The target was a CdiI immunity protein domain-containing protein from Mycolicibacterium, and the sequence used may be a single domain of it. Its site consisted mostly of helices, with an acid-rich stretch and its adjoining loops on one side and a helix near the C-terminus on the other.

Target sequence: MSEDSVSYAIQQFFGGNFHQDWDLEAENWQSVIDNYAVGKGPSRLHALAQDIDDLRQMHGEDELKVLMPRRAHAAYNPRPITYKEWLGLVADRLRGHAAAIEGGAAH

Starting nanobody (VHH): EVQLQASGGGFVQPGGSLRLSCAASGATSSSGAMGWFRQAPGKEREFVSAITYGKIVTHYYADSVKGRFTISRDNSKNTVYLQMNSLRAEDTATYYCAWLGFSVSGPPKVYWGQGTQVTVSS

In the starting complex, the binder's CDR2 lay against target residues D23 to A26. CDR3 reached from the target's Q30 and D34 across to its R93, G96, H97 and A100, while the framework met its V38, G39 and G104. All structures and outcomes here are a structural model's predictions, plausible but untested by experiment. Each mutant was compared with the parent sequence, meaning the best design up to that point.

## Mutant 1: F102->L

The edit F102->L replaced a CDR3 phenylalanine that rested against the target's D34. By the model, the mutant was less likely to bind, and the edit was dropped. No reliable pose emerged. Leucine is hydrophobic but lacks the flat ring, so shape may have mattered here.

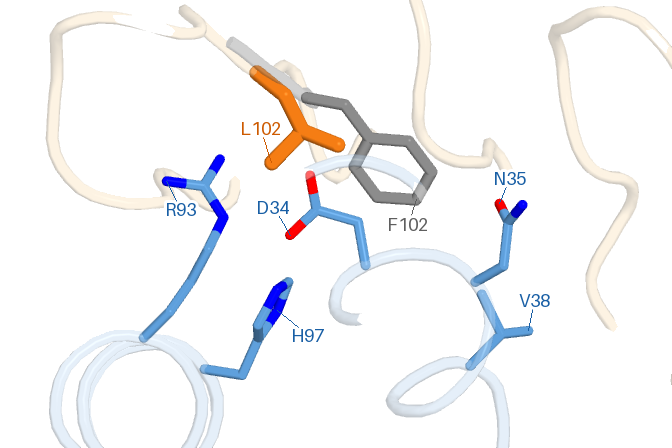
Close-up of F102->L, with the old side chain in gray, the new one in orange, and target residues D34, N35, V38, R93 and H97 in blue. Only one of the repeated predictions is pictured each time, with dashes for its possible hydrogen bonds; some don't hold up in repeat predictions, and the text doesn't count them.

## Mutant 2: F102->K

F102->K exchanged the same ring, beside the target's acidic D34, for a flexible, positively charged side chain. The model rated this mutant less likely to bind than the parent sequence. It could not place the binder with confidence, so any attraction to D34 apparently failed to make up for the ring.

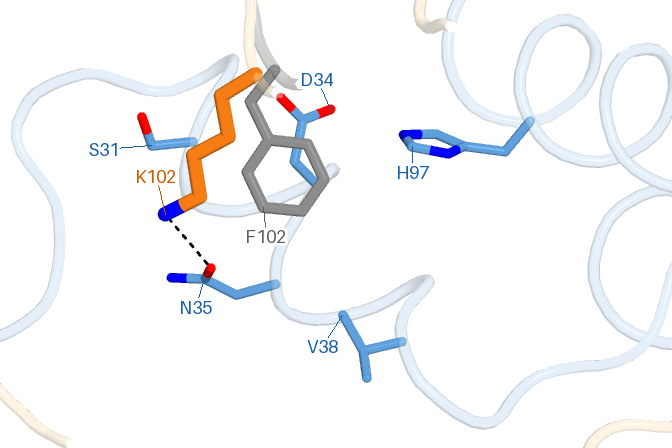
F102->K is shown with target residues S31, D34, N35, V38 and H97.

## Mutant 3: V110->P

The binder's V110, late in CDR3, touched A100 on the target's C-terminal helix, and V110->P put proline there. Binding became less likely in the model, and the pose was uncertain. Proline removes a backbone NH and restricts the chain, which may have disturbed the end of the loop.

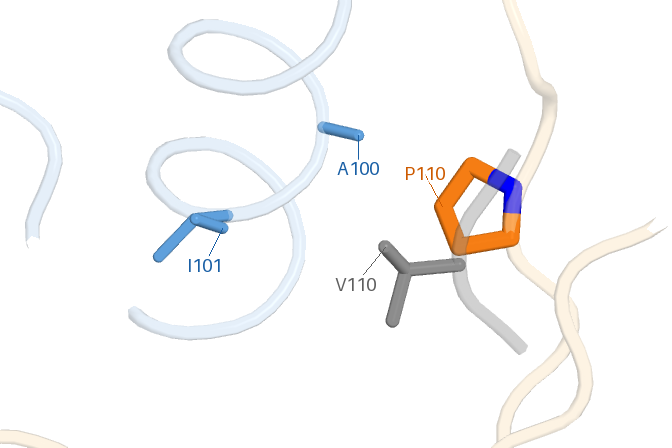
V110->P is shown beside target residues A100 and I101.

## Mutant 4: F102->V

With F102->V, a short, branched side chain replaced the ring lying on the target's D34. This mutant was predicted to be less likely to bind. There was no dependable complex to inspect, but valine probably could not cover the surface that phenylalanine had reached.

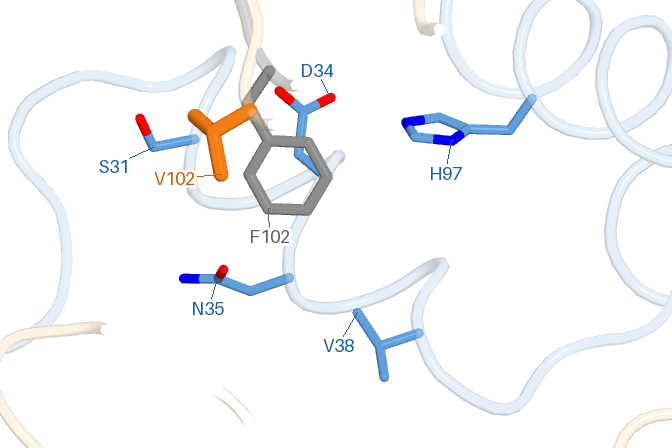
F102->V appears with target residues S31, D34, N35, V38 and H97.

## Mutant 5: P108->Q

P108->Q changed a CDR3 proline that sat against the target's R93, G96 and H97. The model judged the mutant less likely to bind and gave it no clear pose. A glycine such as the target's G96 leaves a shallow spot on a helix, which may suit a compact, rigid ring better than a long polar chain.

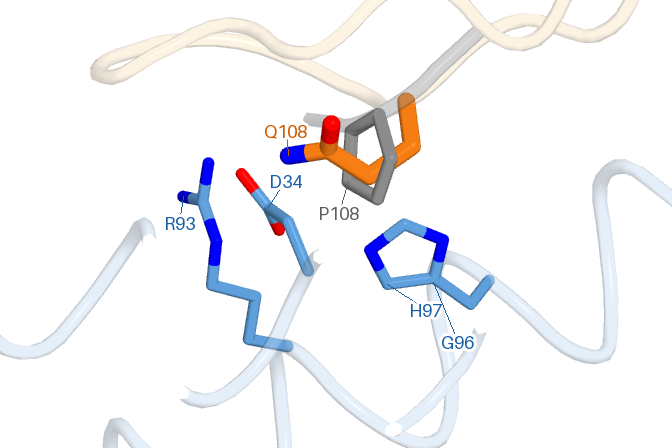
P108->Q is shown with target residues D34, R93, G96 and H97.

## Mutant 6: G106->W

The binder's G106, in CDR3, hydrogen-bonded through its backbone to the target's R93, and G106->W gave it the largest side chain. By the model, binding was less likely, so the starting design remained the parent sequence. The new contacts could not be trusted. Tryptophan's bulk may have altered the loop shape that presented the backbone to R93.

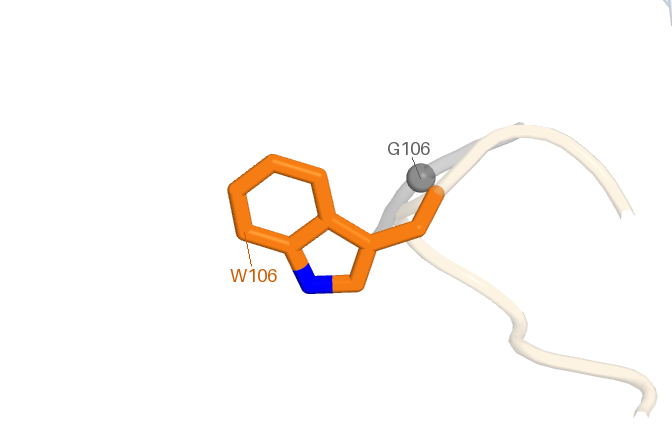
G106->W is shown with no target residue near enough to draw.

## Mutant 7: T52->L

T52->L lengthened a CDR2 residue that had only grazed the target's N35 and V38. The mutant was far more likely to bind, by the model, and became the parent sequence.

The new L52 nestled against the target's N35. Elsewhere, the binder's F47 gained contact with the target's V38, and the binder's K55 with the target's E25 and E27. Leucine probably filled a gap that the shorter, polar threonine had left, letting neighboring residues settle onto the target.

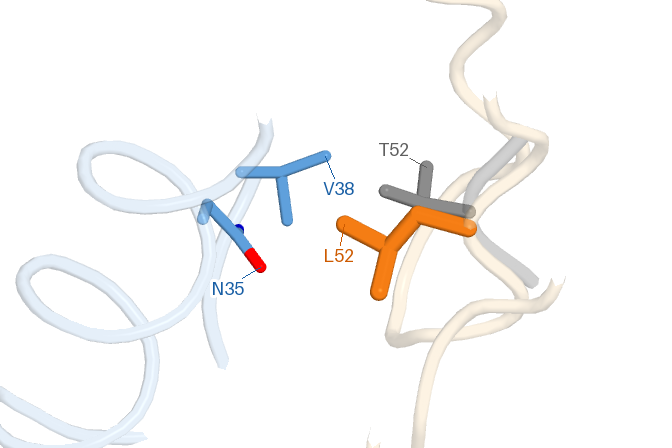
T52->L is shown beside target residues N35 and V38.

## Mutant 8: K55->M

The binder's K55, in CDR2, hydrogen-bonded to the backbone of the target's D23 and lay along its E25, A26 and E27. K55->M kept a long side chain but removed the charge. The model found this mutant far less likely to bind, with no convincing pose. Methionine cannot donate that hydrogen bond or complement the nearby acids, and either loss could have contributed.

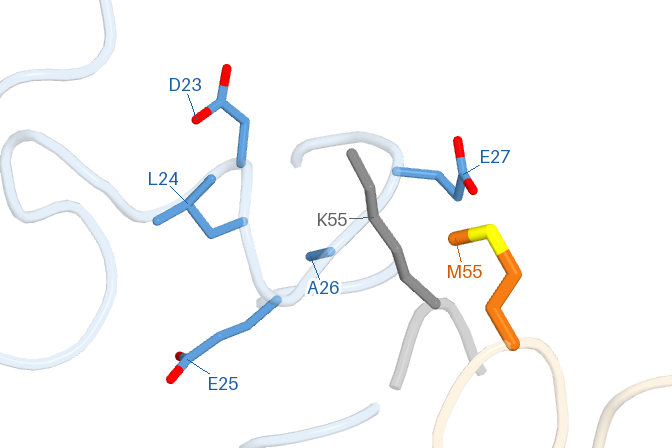
K55->M is laid onto the parent sequence's pose, with target residues D23 to E27.

## Mutant 9: L52->F

L52->F put an aromatic ring in place of the CDR2 leucine touching the target's N35. Predicted binding became far less likely, and leucine stayed. The binder had no well-defined placement. A space that accommodated leucine may have been too tight for a wider, stiffer side chain.

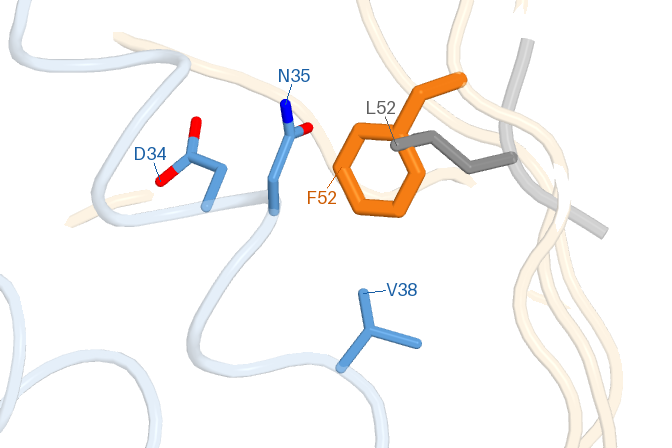
L52->F appears with target residues D34, N35 and V38.

## Mutant 10: V110->T

V110->T swapped a methyl for a hydroxyl on the CDR3 valine that met the target's A100. By the model, the mutant was far less likely to bind. Its pose was unresolved, but the two side chains are so close in shape that polarity was the likely cause. The methyl of A100 offers a hydroxyl no hydrogen-bonding partner.

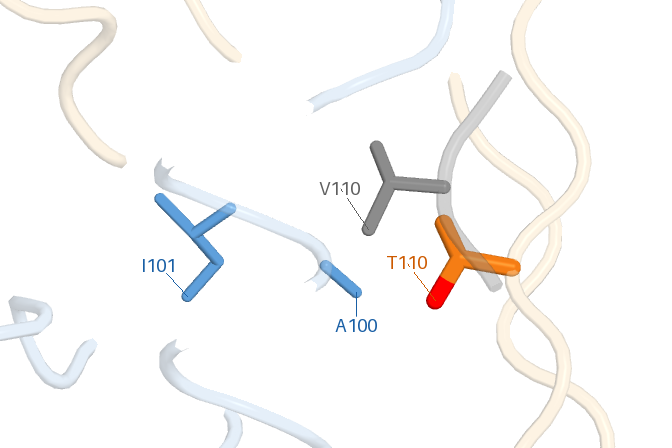
V110->T is shown beside target residues A100 and I101.

## Mutant 11: V110->W

V110->W replaced the same valine, against the target's A100, with a large aromatic residue. The mutant came out less likely to bind in the model and was not kept.

W110 hydrogen-bonded to the target's H97 and pressed against its H97, A100 and I101. The binder's L100 and P108 also gained contact with the target's H97 and R93, respectively. However, the binder's Y60 lost its hydrogen bond to the backbone of the target's N35, and the binder's F102 came away from the target's V38 and H97. Making room for tryptophan seemed to cost more across the interface than it gained locally.

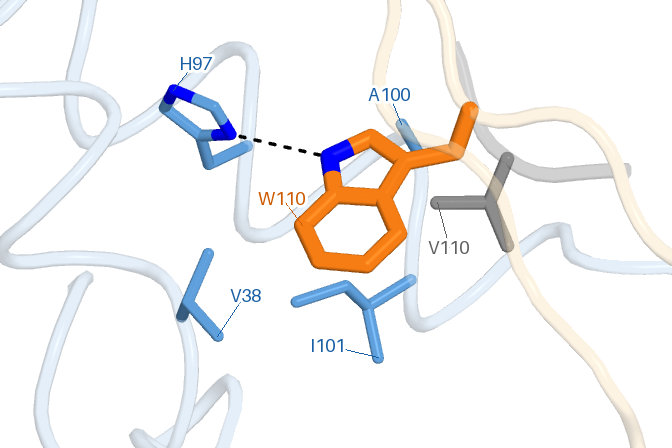
V110->W is shown with target residues V38, H97, A100 and I101.

## Mutant 12: K55->H

K55->H substituted histidine for the lysine that reached the target's D23 backbone and its E25 to E27. This left the binder far less likely to bind, according to the model, and without a trustworthy pose. Histidine is shorter and mostly uncharged at neutral pH, so it was probably a poor match for the acidic patch.

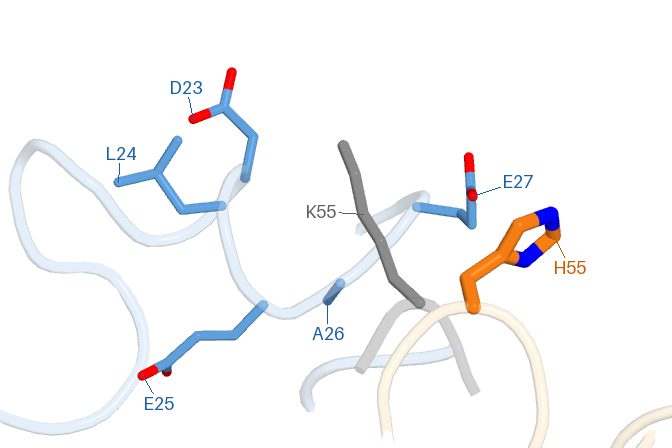
K55->H is overlaid on the parent sequence's pose, beside target residues D23 to E27.

## Mutant 13: F102->Y

In the current parent sequence, the binder's F102 touched the target's D34, V38 and H97, and F102->Y added a hydroxyl to its ring. The model made this mutant far less likely to bind.

Y102 contacted the target's S31 and D34 but no longer its V38 or H97, while the binder's P108 picked up the target's R93. The hydroxyl may have pushed the ring out of a position bridging the two sides of the site. Together with the leucine, lysine and valine mutants, this suggested a specific fit for phenylalanine.

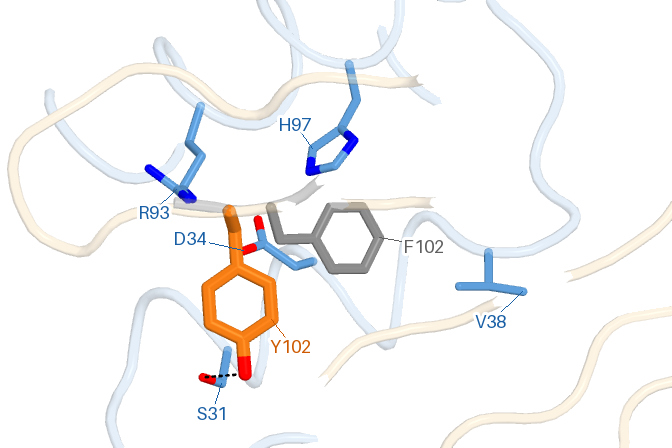
F102->Y appears with target residues S31, D34, V38, R93 and H97.

## Mutant 14: K55->N

K55->N placed a short, neutral amide where lysine had met the target's D23 and E25 to E27. Binding was far less likely by the model, which settled on no firm pose. Asparagine can donate hydrogen bonds, so polarity without lysine's reach and charge appeared insufficient.

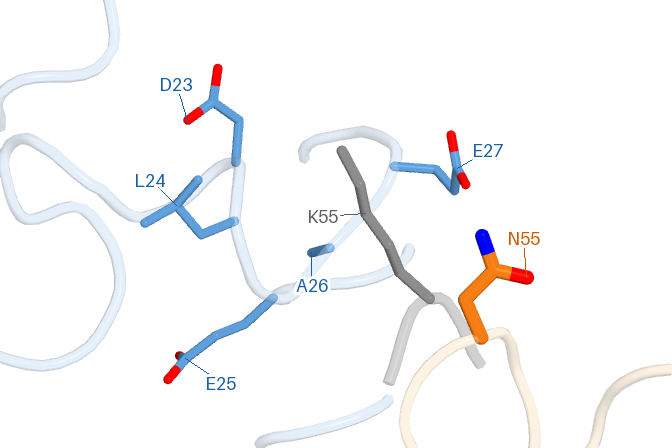
K55->N is laid onto the parent sequence's pose, with target residues D23 to E27.

## Mutant 15: K55->A

K55->A cut the lysine lying by the target's D23 and E25 to E27 back to a methyl. The prediction was a mutant far less likely to bind, with no reliable placement. Since alanine should crowd nothing, the results at this position pointed to the loss of lysine's own interactions.

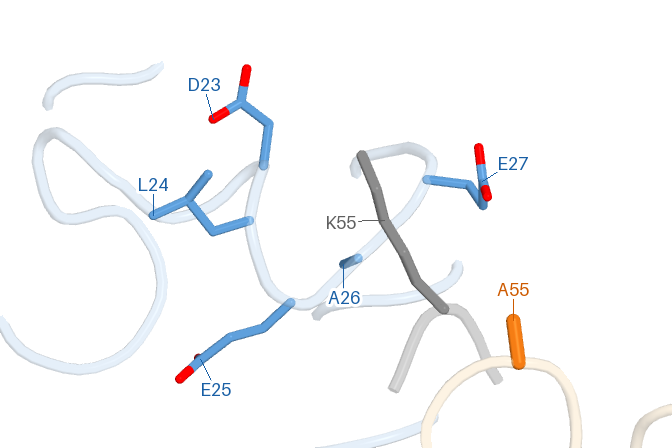
K55->A is superimposed on the parent sequence's pose, near target residues D23 to E27.

## Mutant 16: P108->K

The binder's P108 now rested on the target's G96 and H97, and P108->K made it long and positively charged. By the model, the mutant was less likely to bind, and proline was retained. The binder adopted a different pose, in which K108 hydrogen-bonded to the backbone of the target's N77 and touched its R79. As with glutamine, losing the compact ring may have undermined the original fit.

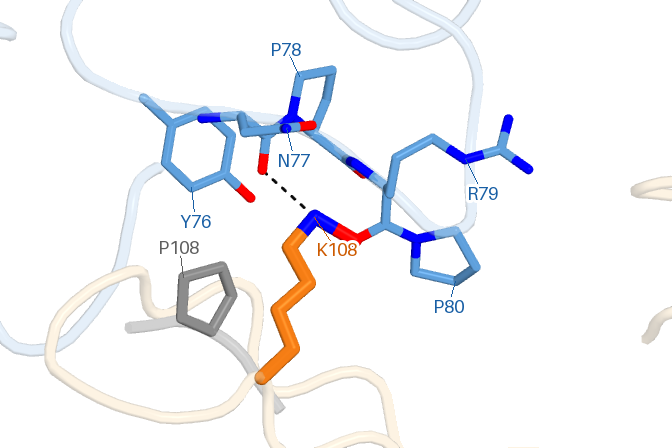
P108->K is shown with the old binder laid onto the new pose, beside target residues Y76 to P80.

## Mutant 17: G32->Y

G32->Y added a large aromatic side chain at a CDR1 position that had no consistent contact with the target. The model rated the mutant more likely to bind, and it became the parent sequence. Y32 had no lasting contact either, so the contacts did not explain the gain. An indirect effect on the binder's loops was one possibility.

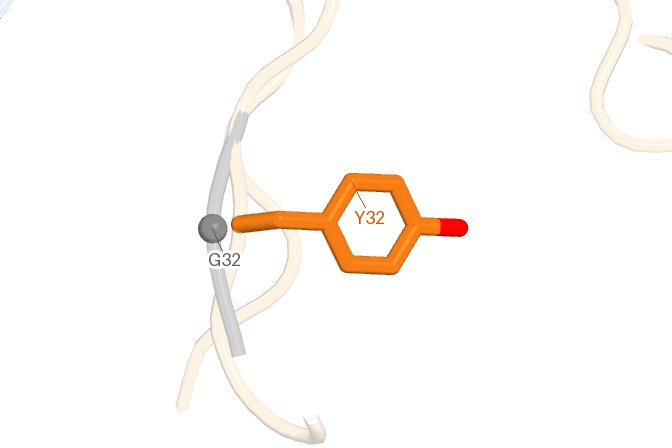
G32->Y is shown with no target residue close enough to include.

## Mutant 18: G106->S

G106->S added a small polar side chain to the CDR3 glycine whose backbone bonded to the target's R93. The mutant was about as likely to bind as the parent sequence, by the model, and the edit was not carried forward. S106 kept the same backbone hydrogen bond, suggesting that the loop accepted a small side chain where it had not accepted tryptophan.

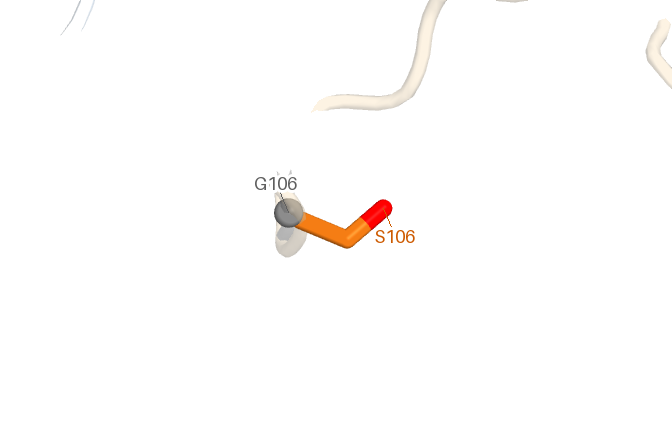
G106->S is shown with no target residue within drawing range.

## The final design and the target's preferences

The best design carried T52->L and G32->Y and, by the model, was far more likely to bind than the starting nanobody.

Final sequence: EVQLQASGGGFVQPGGSLRLSCAASGATSSSYAMGWFRQAPGKEREFVSAILYGKIVTHYYADSVKGRFTISRDNSKNTVYLQMNSLRAEDTATYYCAWLGFSVSGPPKVYWGQGTQVTVSS

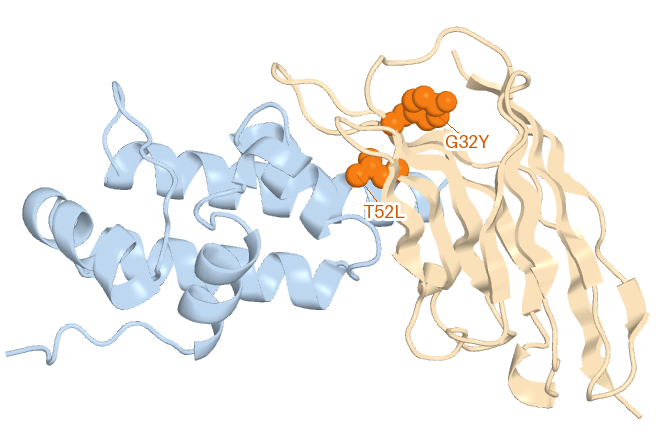
The whole final complex is shown with the target in pale blue, the binder in pale orange, and the binder's changed side chains, Y32 and L52, as orange spheres.

The final interface was confidently predicted and extended into the framework. The binder's F47 lay on the target's V38 and G39, and its Y60 touched V38 and hydrogen-bonded to the target's N35 backbone. The binder's F37, R45 and W112 met the target's I101, A105 and G104, respectively, with W112 also bonding to the G104 backbone. In the loops, the binder's I56 touched the target's E25 and its V104 touched the target's Q30. None of these binder positions was edited, so their preferences remained unknown.

In CDR2, the predictions favored lysine at binder position 55, with the length and charge to suit the target's acidic D23 to E27, and a medium-sized aliphatic residue, leucine, at 52 against the target's N35. In CDR3, they favored phenylalanine at 102 between the target's D34 and H97, proline at 108 over its G96 and H97, and small, nonpolar valine at 110 on its A100. The target's R93 was held by the binder's backbone at 103 and 106, and either glycine or serine served at 106. Tyrosine was favored over glycine at binder position 32, for no evident reason.

The predictions argued against shortening or neutralizing the binder's K55, replacing its P108 with long polar side chains, putting large aromatic rings at 52, 106 or 110, or placing proline at 110. They also disfavored removing the ring at 102, or introducing even a hydroxyl at 102 or 110.